# Mutations in a Helical Minibinder Against a HEPN Domain-Containing Protein

The target is a HEPN domain-containing protein from Thermococcus.

Target sequence: MNKYEEMLKKAHESLEASKTLLEKGFYAFALSRAYYTMFYCAEAILLTKGISVSKHSAVIALFGREFVKTGEVPHKFFTHLRTAFNLRQTADYSFVVDITEEEARENIRRAEEFLGFTRSYLSSKGFLEG

Starting minibinder sequence: QPVISDEAQIAGFVQLLELMEEVKKTGGDAEAAKALIEKALEDPEFLLFAQSLSDAQLRNDVEAVLDYLGSSPEERKKYKEIFMEVYRAQQ

A model of the two together, with the target as the first chain:
Amino acid sequence: MNKYEEMLKKAHESLEASKTLLEKGFYAFALSRAYYTMFYCAEAILLTKGISVSKHSAVIALFGREFVKTGEVPHKFFTHLRTAFNLRQTADYSFVVDITEEEARENIRRAEEFLGFTRSYLSSKGFLEG
Amino acid sequence: QPVISDEAQIAGFVQLLELMEEVKKTGGDAEAAKALIEKALEDPEFLLFAQSLSDAQLRNDVEAVLDYLGSSPEERKKYKEIFMEVYRAQQ
């Protein structure tokens, strides 16, 4: 399994974890796992240009500047990644902020869409061997 | 809070990144940093981007951009507070 397939596997596992956490009523944890799904997708896309970074701030900024601003990736995926990051940060930073079921469900849906796009993108660019 | 398009959101975020690159170049000169931020907020599209975000969301974006640019925790706190001070004064 090449590195892109490993990254997609991590993204898929994170997505499935988010769905399980949603079912159990752990909405903030579900959101966090959905965010990581999108984060791993962005990391995989960045790697297609040889960009390997681990800071969340760097992933968001470089994904936006190098792939989204250029038109290579639809603008919505930047919005989805950034807003999930901000919502996760707010929930972690403020002990009184509750993530709603609706917010968790929406972010899982966005993460699933992002993963589907990422798989197609990597496949169409020749990065996947399957 | 006004709702802006996904295109406007990325354009505004990139403008914020470019602004903070220039702010970092001031080398800690608070008055120079303030002037740059005031000038940027005169751009109606950038102002609308900032207004589309809650204060918490805007603080998070400023923090993320400064962290990406390699600002120290002290610099990030300083420039974030200067940004928010200037922004709030114009609301």

Every structure and outcome below is computed rather than measured, so the effects described are plausible but untested predictions.

## I10V

Residue 10 sits on the binder's helix 1. In the starting design, I10 packs against G64, V68, K69, H75 and F78 of the target. The mutation trims this side chain slightly and keeps it hydrophobic.

The mutant ranks higher than the starting design, and V10 is carried forward. V10 still packs on V68, K69, H75 and F78 but no longer on G64. The slightly smaller side chain probably fits this nonpolar patch better.

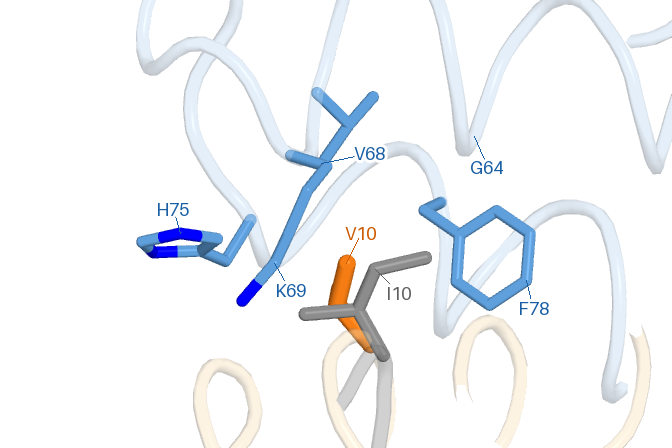
Close-up of I10V, with the old side chain in gray, the new one in orange and target residues G64, V68, K69, H75 and F78 in blue. Each close-up shows one of several predicted models, with close polar atoms joined by dashes; the text goes by what most predictions agree on, which may be fewer bonds.

## E7D with F13G

Both positions are on helix 1. E7 lies against the target's H75, while F13 packs on A61 and F78. E7D shortens an acidic side chain, and F13G removes an aromatic one.

The modelled interface deteriorates severely, and the best design so far stays as it was. Neither new residue has a dependable modelled position. Loss of the hydrophobic F13 side chain is a likely contributor, but the pair does not separate its effect from that of E7D.

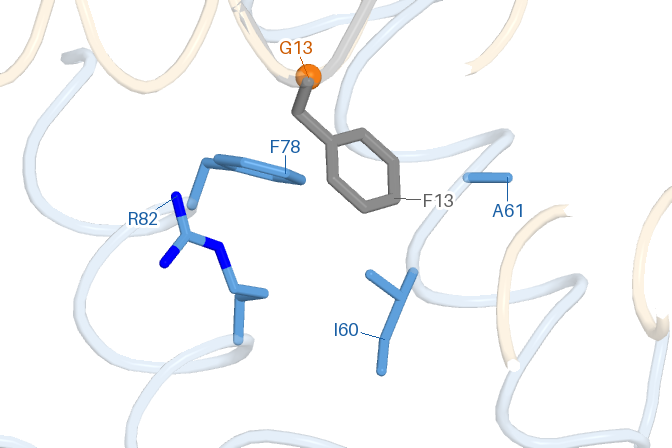
Close-up of F13G laid onto the earlier design's pose, with target residues I60, A61, F78 and R82.

## E7Q

Here E7 changes alone. It packs on H75 of the target, and glutamine keeps nearly the same size while removing the negative charge.

This mutant is a poorer predicted binder, so E7 is retained. Q7 still packs on H75, and the contacts alone do not explain the drop.

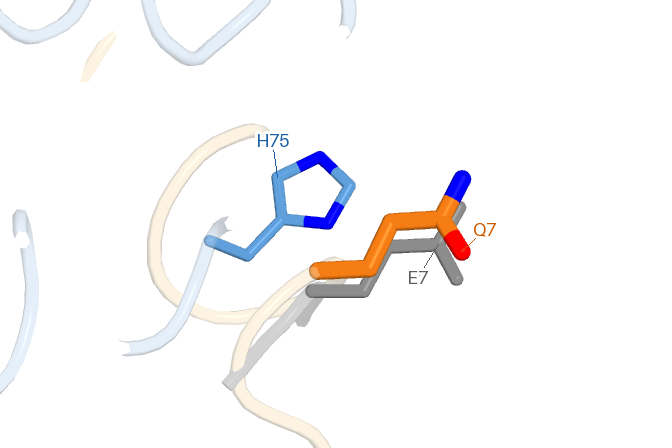
Close-up of E7Q, with target residue H75.

## E21R

E21, further along helix 1, forms a salt bridge with the target's R65. The mutation replaces its negative charge with a positive one.

The calculation strongly disfavors the change, and E21 stays. R21 has no reliable placement in the model. Putting arginine where glutamate had paired with R65 probably replaces attraction with repulsion.

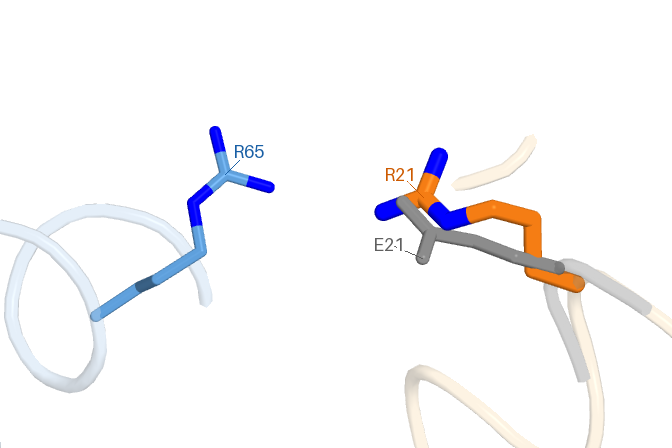
Close-up of E21R, with target residue R65.

## D6S with V10K

D6, near the start of helix 1, packs on the target's H75 and K76 and hydrogen-bonds to T79. V10 packs on V68, K69, H75 and F78. One mutation removes a negative charge, and the other puts a positive charge into a mostly nonpolar contact.

The mutant ranks far lower than the best design so far, which is kept. The model gives no trustworthy position for S6 or K10. A lysine at position 10 would probably suit neither the nonpolar surface nor nearby K69, though the share of the loss due to D6S is unknown.

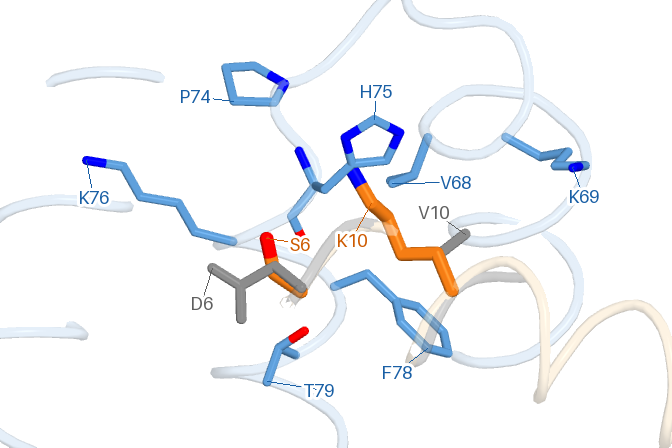
Close-up of V10K and D6S laid onto the earlier design's pose, with target residues V68, K69, P74, H75, K76, F78 and T79.

## V10A

V10 changes alone here, from the same contacts with V68, K69, H75 and F78. Alanine is still nonpolar but smaller.

The mutation is predicted to diminish binding, and V10 remains. A10 packs only on F78. Alanine is probably too small to cover the rest of the patch.

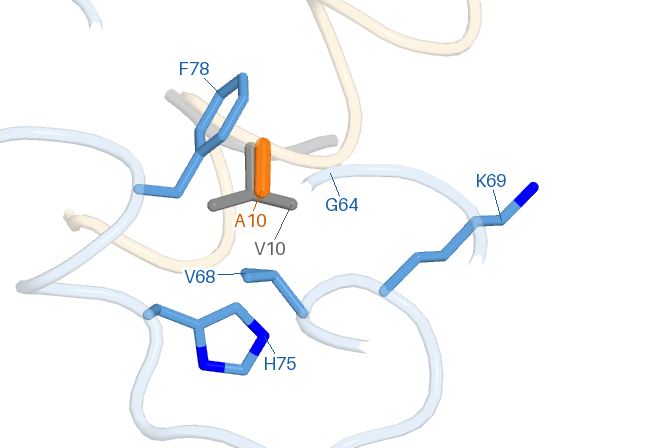
Close-up of V10A, with target residues G64, V68, K69, H75 and F78.

## V14F with A56R

V14, on helix 1, packs on the target's K69. A56, on helix 4, has no steady target contact. The mutations introduce a large aromatic side chain at one position and a long, positively charged one at the other.

The modelled interface improves greatly, and both mutations are carried forward. F14 packs on A61, G64, R65, K69 and F78, while R56 packs on T90. Elsewhere, N60 gains a hydrogen bond to the backbone of N86, but V10 loses its packing on K69, L17 its packing on R65, and E21 its salt bridge with R65. The broader hydrophobic contact of F14 probably helps, although the pair was not separated.

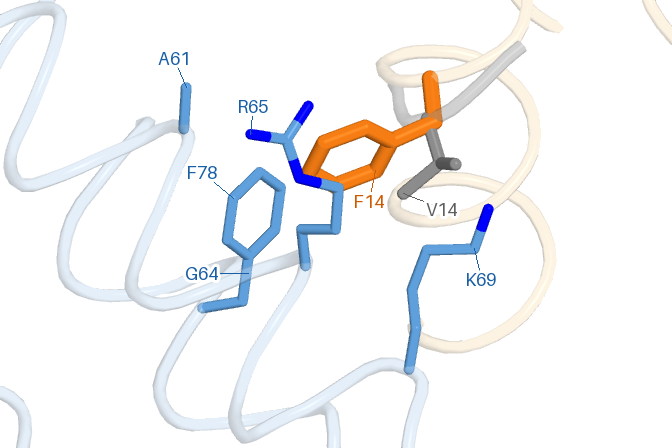
Close-up of V14F, with target residues A61, G64, R65, K69 and F78.

## L53H with D61F

L53 lies in a loop and makes only marginal contact with the target's R82. D61, on helix 4, forms a salt bridge with R82 and a hydrogen bond to N86. The D61F mutation exchanges an acid for a bulky hydrophobic group.

The mutant is a much poorer predicted binder, and neither mutation is kept. H53 and F61 both lack a convincing modelled position. Phenylalanine cannot replace the charge pairing with R82, which may account for much of the loss, but L53H could also contribute.

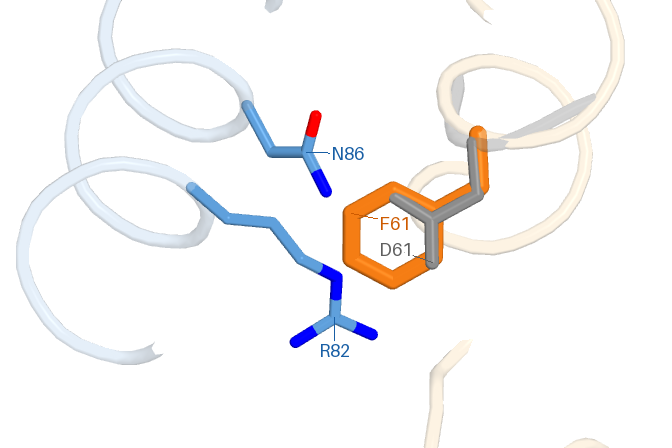
Close-up of D61F laid onto the earlier design's pose, with target residues R82 and N86.

## D6F with R56E

D6 packs on H75 and K76 and hydrogen-bonds to T79. R56, on helix 4, packs on T90. D6F swaps a small acid for a large aromatic group, and R56E reverses a charge.

The calculation strongly disfavors this pair, so D6 and R56 stay. F6 packs on H75, K76 and T79, E56 packs on and hydrogen-bonds to T90, and Q9 gains a hydrogen bond to T79. These contacts do not explain so large a fall. The loss of D6's negative charge beside K76 may matter, but the effects of the two mutations cannot be told apart.

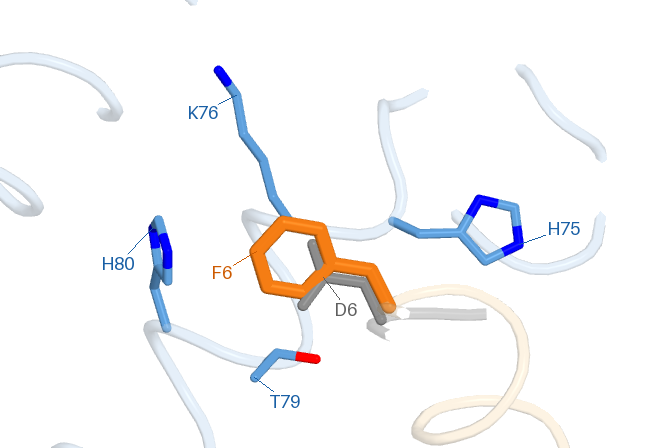
Close-up of D6F, with target residues H75, K76, T79 and H80.

## E7S with L53A

E7 packs on the target's H75, and L53 lies at the margin of R82. Both mutations shorten the side chain, and E7S also removes a charge.

The mutant ranks lower, and the best design so far is unchanged. S7 still packs on H75, while A53 has no steady target contact. The surviving contact at position 7 offers no clear explanation, and the pair leaves the cause open.

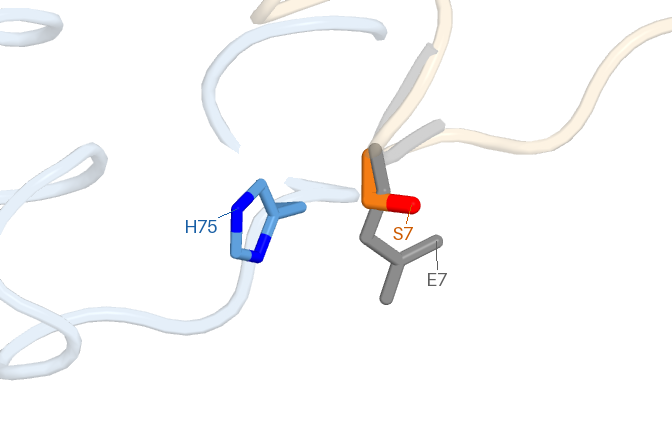
Close-up of E7S, with target residue H75.

## L47F with A64L

L47, on helix 3, has no steady target contact. A64, on helix 4, only grazes S57 and F85. Both mutations enlarge a hydrophobic side chain.

This pair is predicted to boost binding, and both mutations are carried forward. L64 packs on S57, I60 and F85, and D61 gains packing on R82, whereas F47 still has no steady target contact. The larger nonpolar surface of L64 is the likelier source of the gain, though L47F cannot be ruled out.

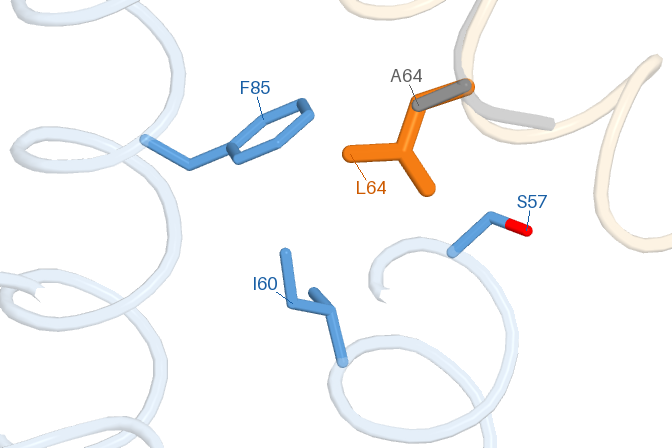
Close-up of A64L, with target residues S57, I60 and F85.

## F49L

F49, on helix 3, makes only a faint contact with the target's R82. Leucine keeps the position hydrophobic but removes the aromatic ring.

The mutant ranks about level with the best design so far, and F49 is retained. L49 has no steady target contact. The backbone of Q57 gains a hydrogen bond to N86, as does N60, while D61 loses its packing on R82. These changes may roughly offset one another.

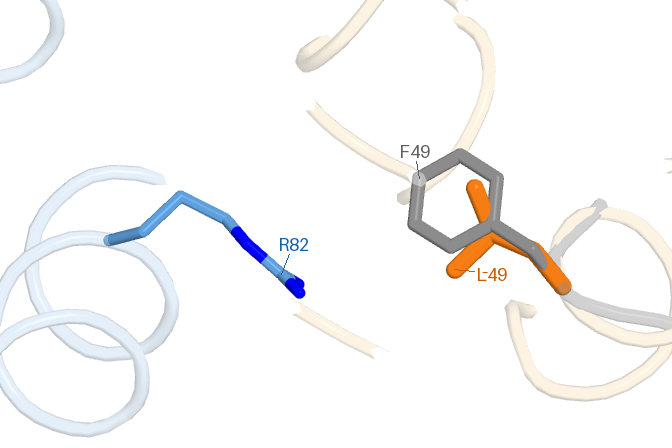
Close-up of F49L, with target residue R82.

## Q9H with D61W

Q9, on helix 1, hydrogen-bonds to the target's R82. D61 packs on R82, forms a salt bridge with it and hydrogen-bonds to N86. The mutations bring in a histidine and a large aromatic tryptophan.

The modelled interface deteriorates severely, and both original residues stay. Neither H9 nor W61 settles into a dependable position. Tryptophan, like phenylalanine, lacks the negative charge that pairs with R82, but Q9H may share in the loss.

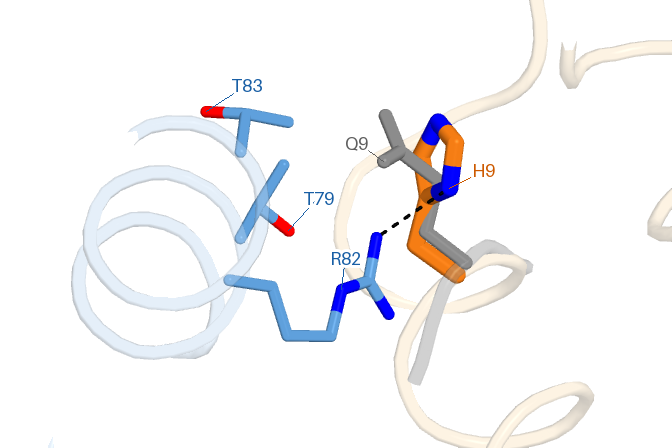
Close-up of Q9H, with target residues T79, R82 and T83.

## N60S

N60, on helix 4, sits at the fringe of the target's N86, Q89 and T90. Serine is smaller but still polar.

The calculation neither favors nor disfavors the change to any clear degree, and N60 is kept. S60 packs on N86 and hydrogen-bonds to it. The added contact brings no clear predicted benefit.

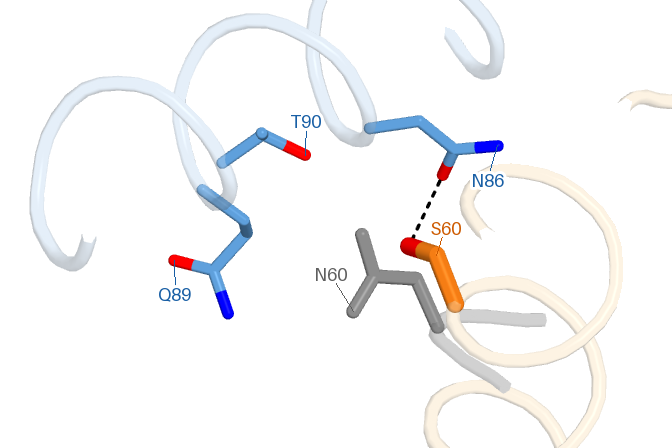
Close-up of N60S, with target residues N86, Q89 and T90.

## E7R

E7 packs on H75 of the target. Arginine is longer and reverses the charge.

Predicted binding is essentially unchanged, and E7 remains. R7 also packs on H75. Since E7Q ranked lower in an earlier background, charge alone does not account for the results at this position.

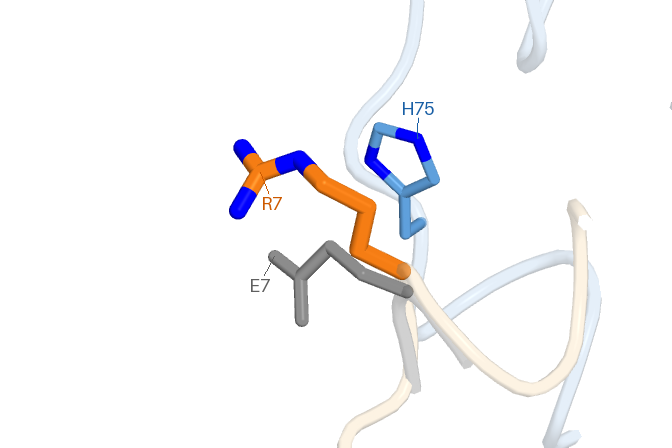
Close-up of E7R, with target residue H75.

## N60Q

N60 lies at the edge of N86, Q89 and T90. Glutamine offers the same kind of polar group on a longer side chain.

The mutant ranks about the same, so N60 is not replaced. Q60 packs on N86, hydrogen-bonds to its backbone and also hydrogen-bonds to T90. Even so, these contacts carry no clear predicted advantage.

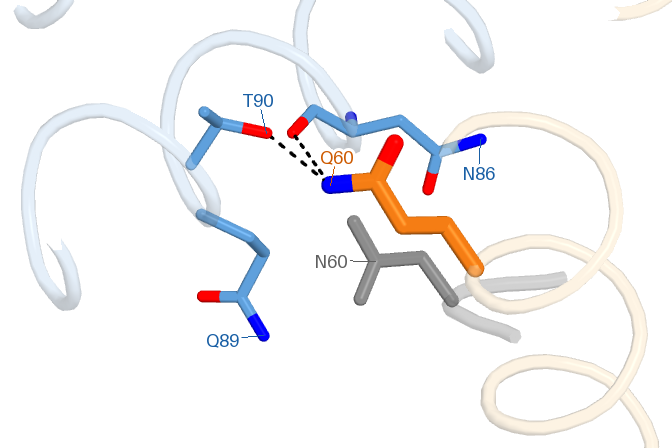
Close-up of N60Q, with target residues N86, Q89 and T90.

## F14Y with Q57M

F14 packs on the target's A61, G64, R65, K69 and F78. Q57, on helix 4, lies at the edge of N86. F14Y adds a hydroxyl group to the ring, and Q57M replaces a polar side chain with a hydrophobic one.

The pair makes little predicted difference, and neither mutation is carried forward. Y14 packs on G64, R65, K69 and F78 and hydrogen-bonds to the backbone of A61 and R65, while M57 packs on T83. Tyrosine keeps the aromatic ring, which probably preserves much of the contact, but opposing effects within the pair could be hidden.

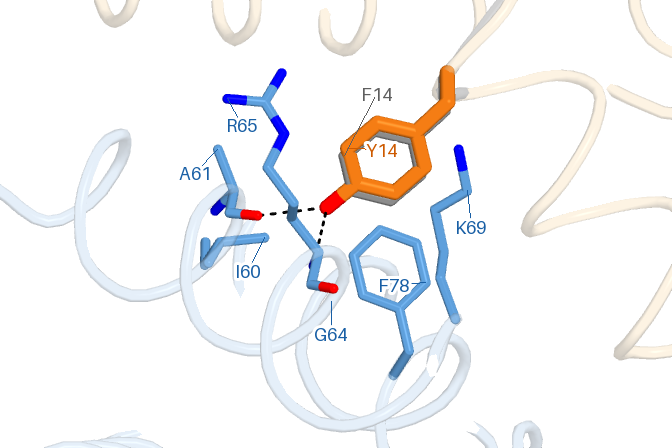
Close-up of F14Y, with target residues I60, A61, G64, R65, K69 and F78.

## E18M with N60S

E18, on helix 1, has no steady target contact, and N60 only skims N86, Q89 and T90. E18M replaces an acid with a hydrophobic side chain, alongside the serine substitution at position 60.

The mutant is on a par with the best design so far, which is left unchanged. M18 makes no steady target contact, while S60 packs on N86 and hydrogen-bonds to it. With position 18 away from the modelled contacts, a small effect is unsurprising.

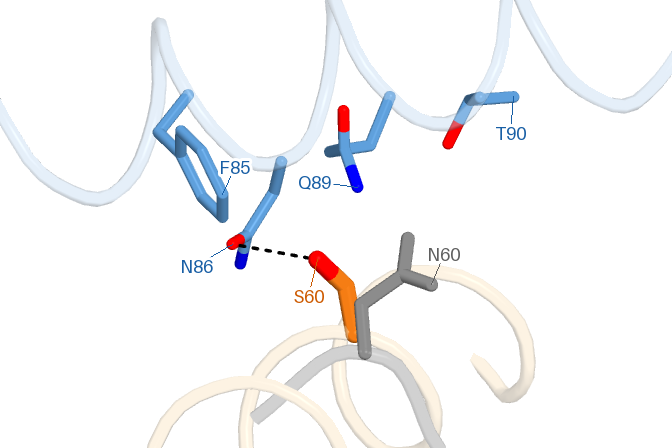
Close-up of N60S, with target residues F85, N86, Q89 and T90.

## The overall best design

The overall best design carries I10V, V14F, L47F, A56R and A64L, and ranks far higher than the starting design.

Final minibinder sequence: QPVISDEAQVAGFFQLLELMEEVKKTGGDAEAAKALIEKALEDPEFFLFAQSLSDRQLRNDVELVLDYLGSSPEERKKYKEIFMEVYRAQQ

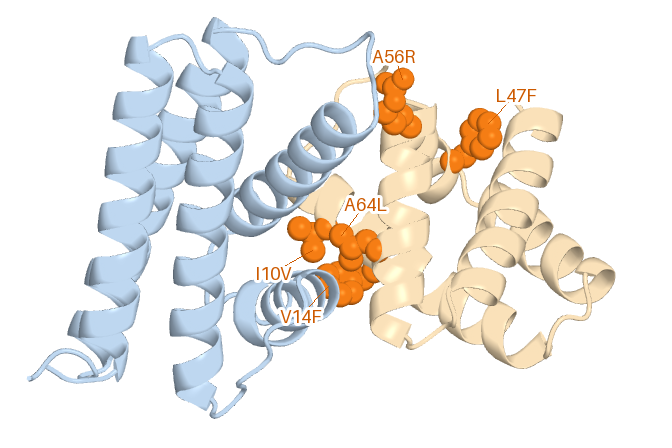
The whole final complex, with the target in pale blue, the binder in pale orange and the side chains that differ from the start as orange spheres.

## What this target wants from a binder

The predictions favor a hydrophobic core on helix 1. Position 10 suits a mid-sized nonpolar side chain: valine ranks above isoleucine and alanine, and lysine appears only in a much poorer pair. Position 14 appears to suit a large aromatic group against A61, G64, R65, K69 and F78. F13 is worth keeping, although its only replacement, glycine, was paired with E7D. On helix 4, leucine at position 64 probably adds useful nonpolar contact with S57, I60 and F85.

Around this core, the predictions favor acidic residues facing the target's basic ones: D6 near K76 and D61 against R82. Every replacement of either came in a much poorer pair, so the evidence is suggestive rather than isolated. D67, which pairs with K55, and Y68, which packs on S57, A58, A61 and L62, also contribute to the final modelled interface but were never varied.

Position 60 tolerates several polar side chains, and extra hydrogen bonds there bring no clear gain. Position 7 follows no simple charge rule. The changes to avoid are lysine in the nonpolar patch at position 10, bulky aromatics in place of D61, and, in the starting background at least, a positive charge at position 21 facing R65.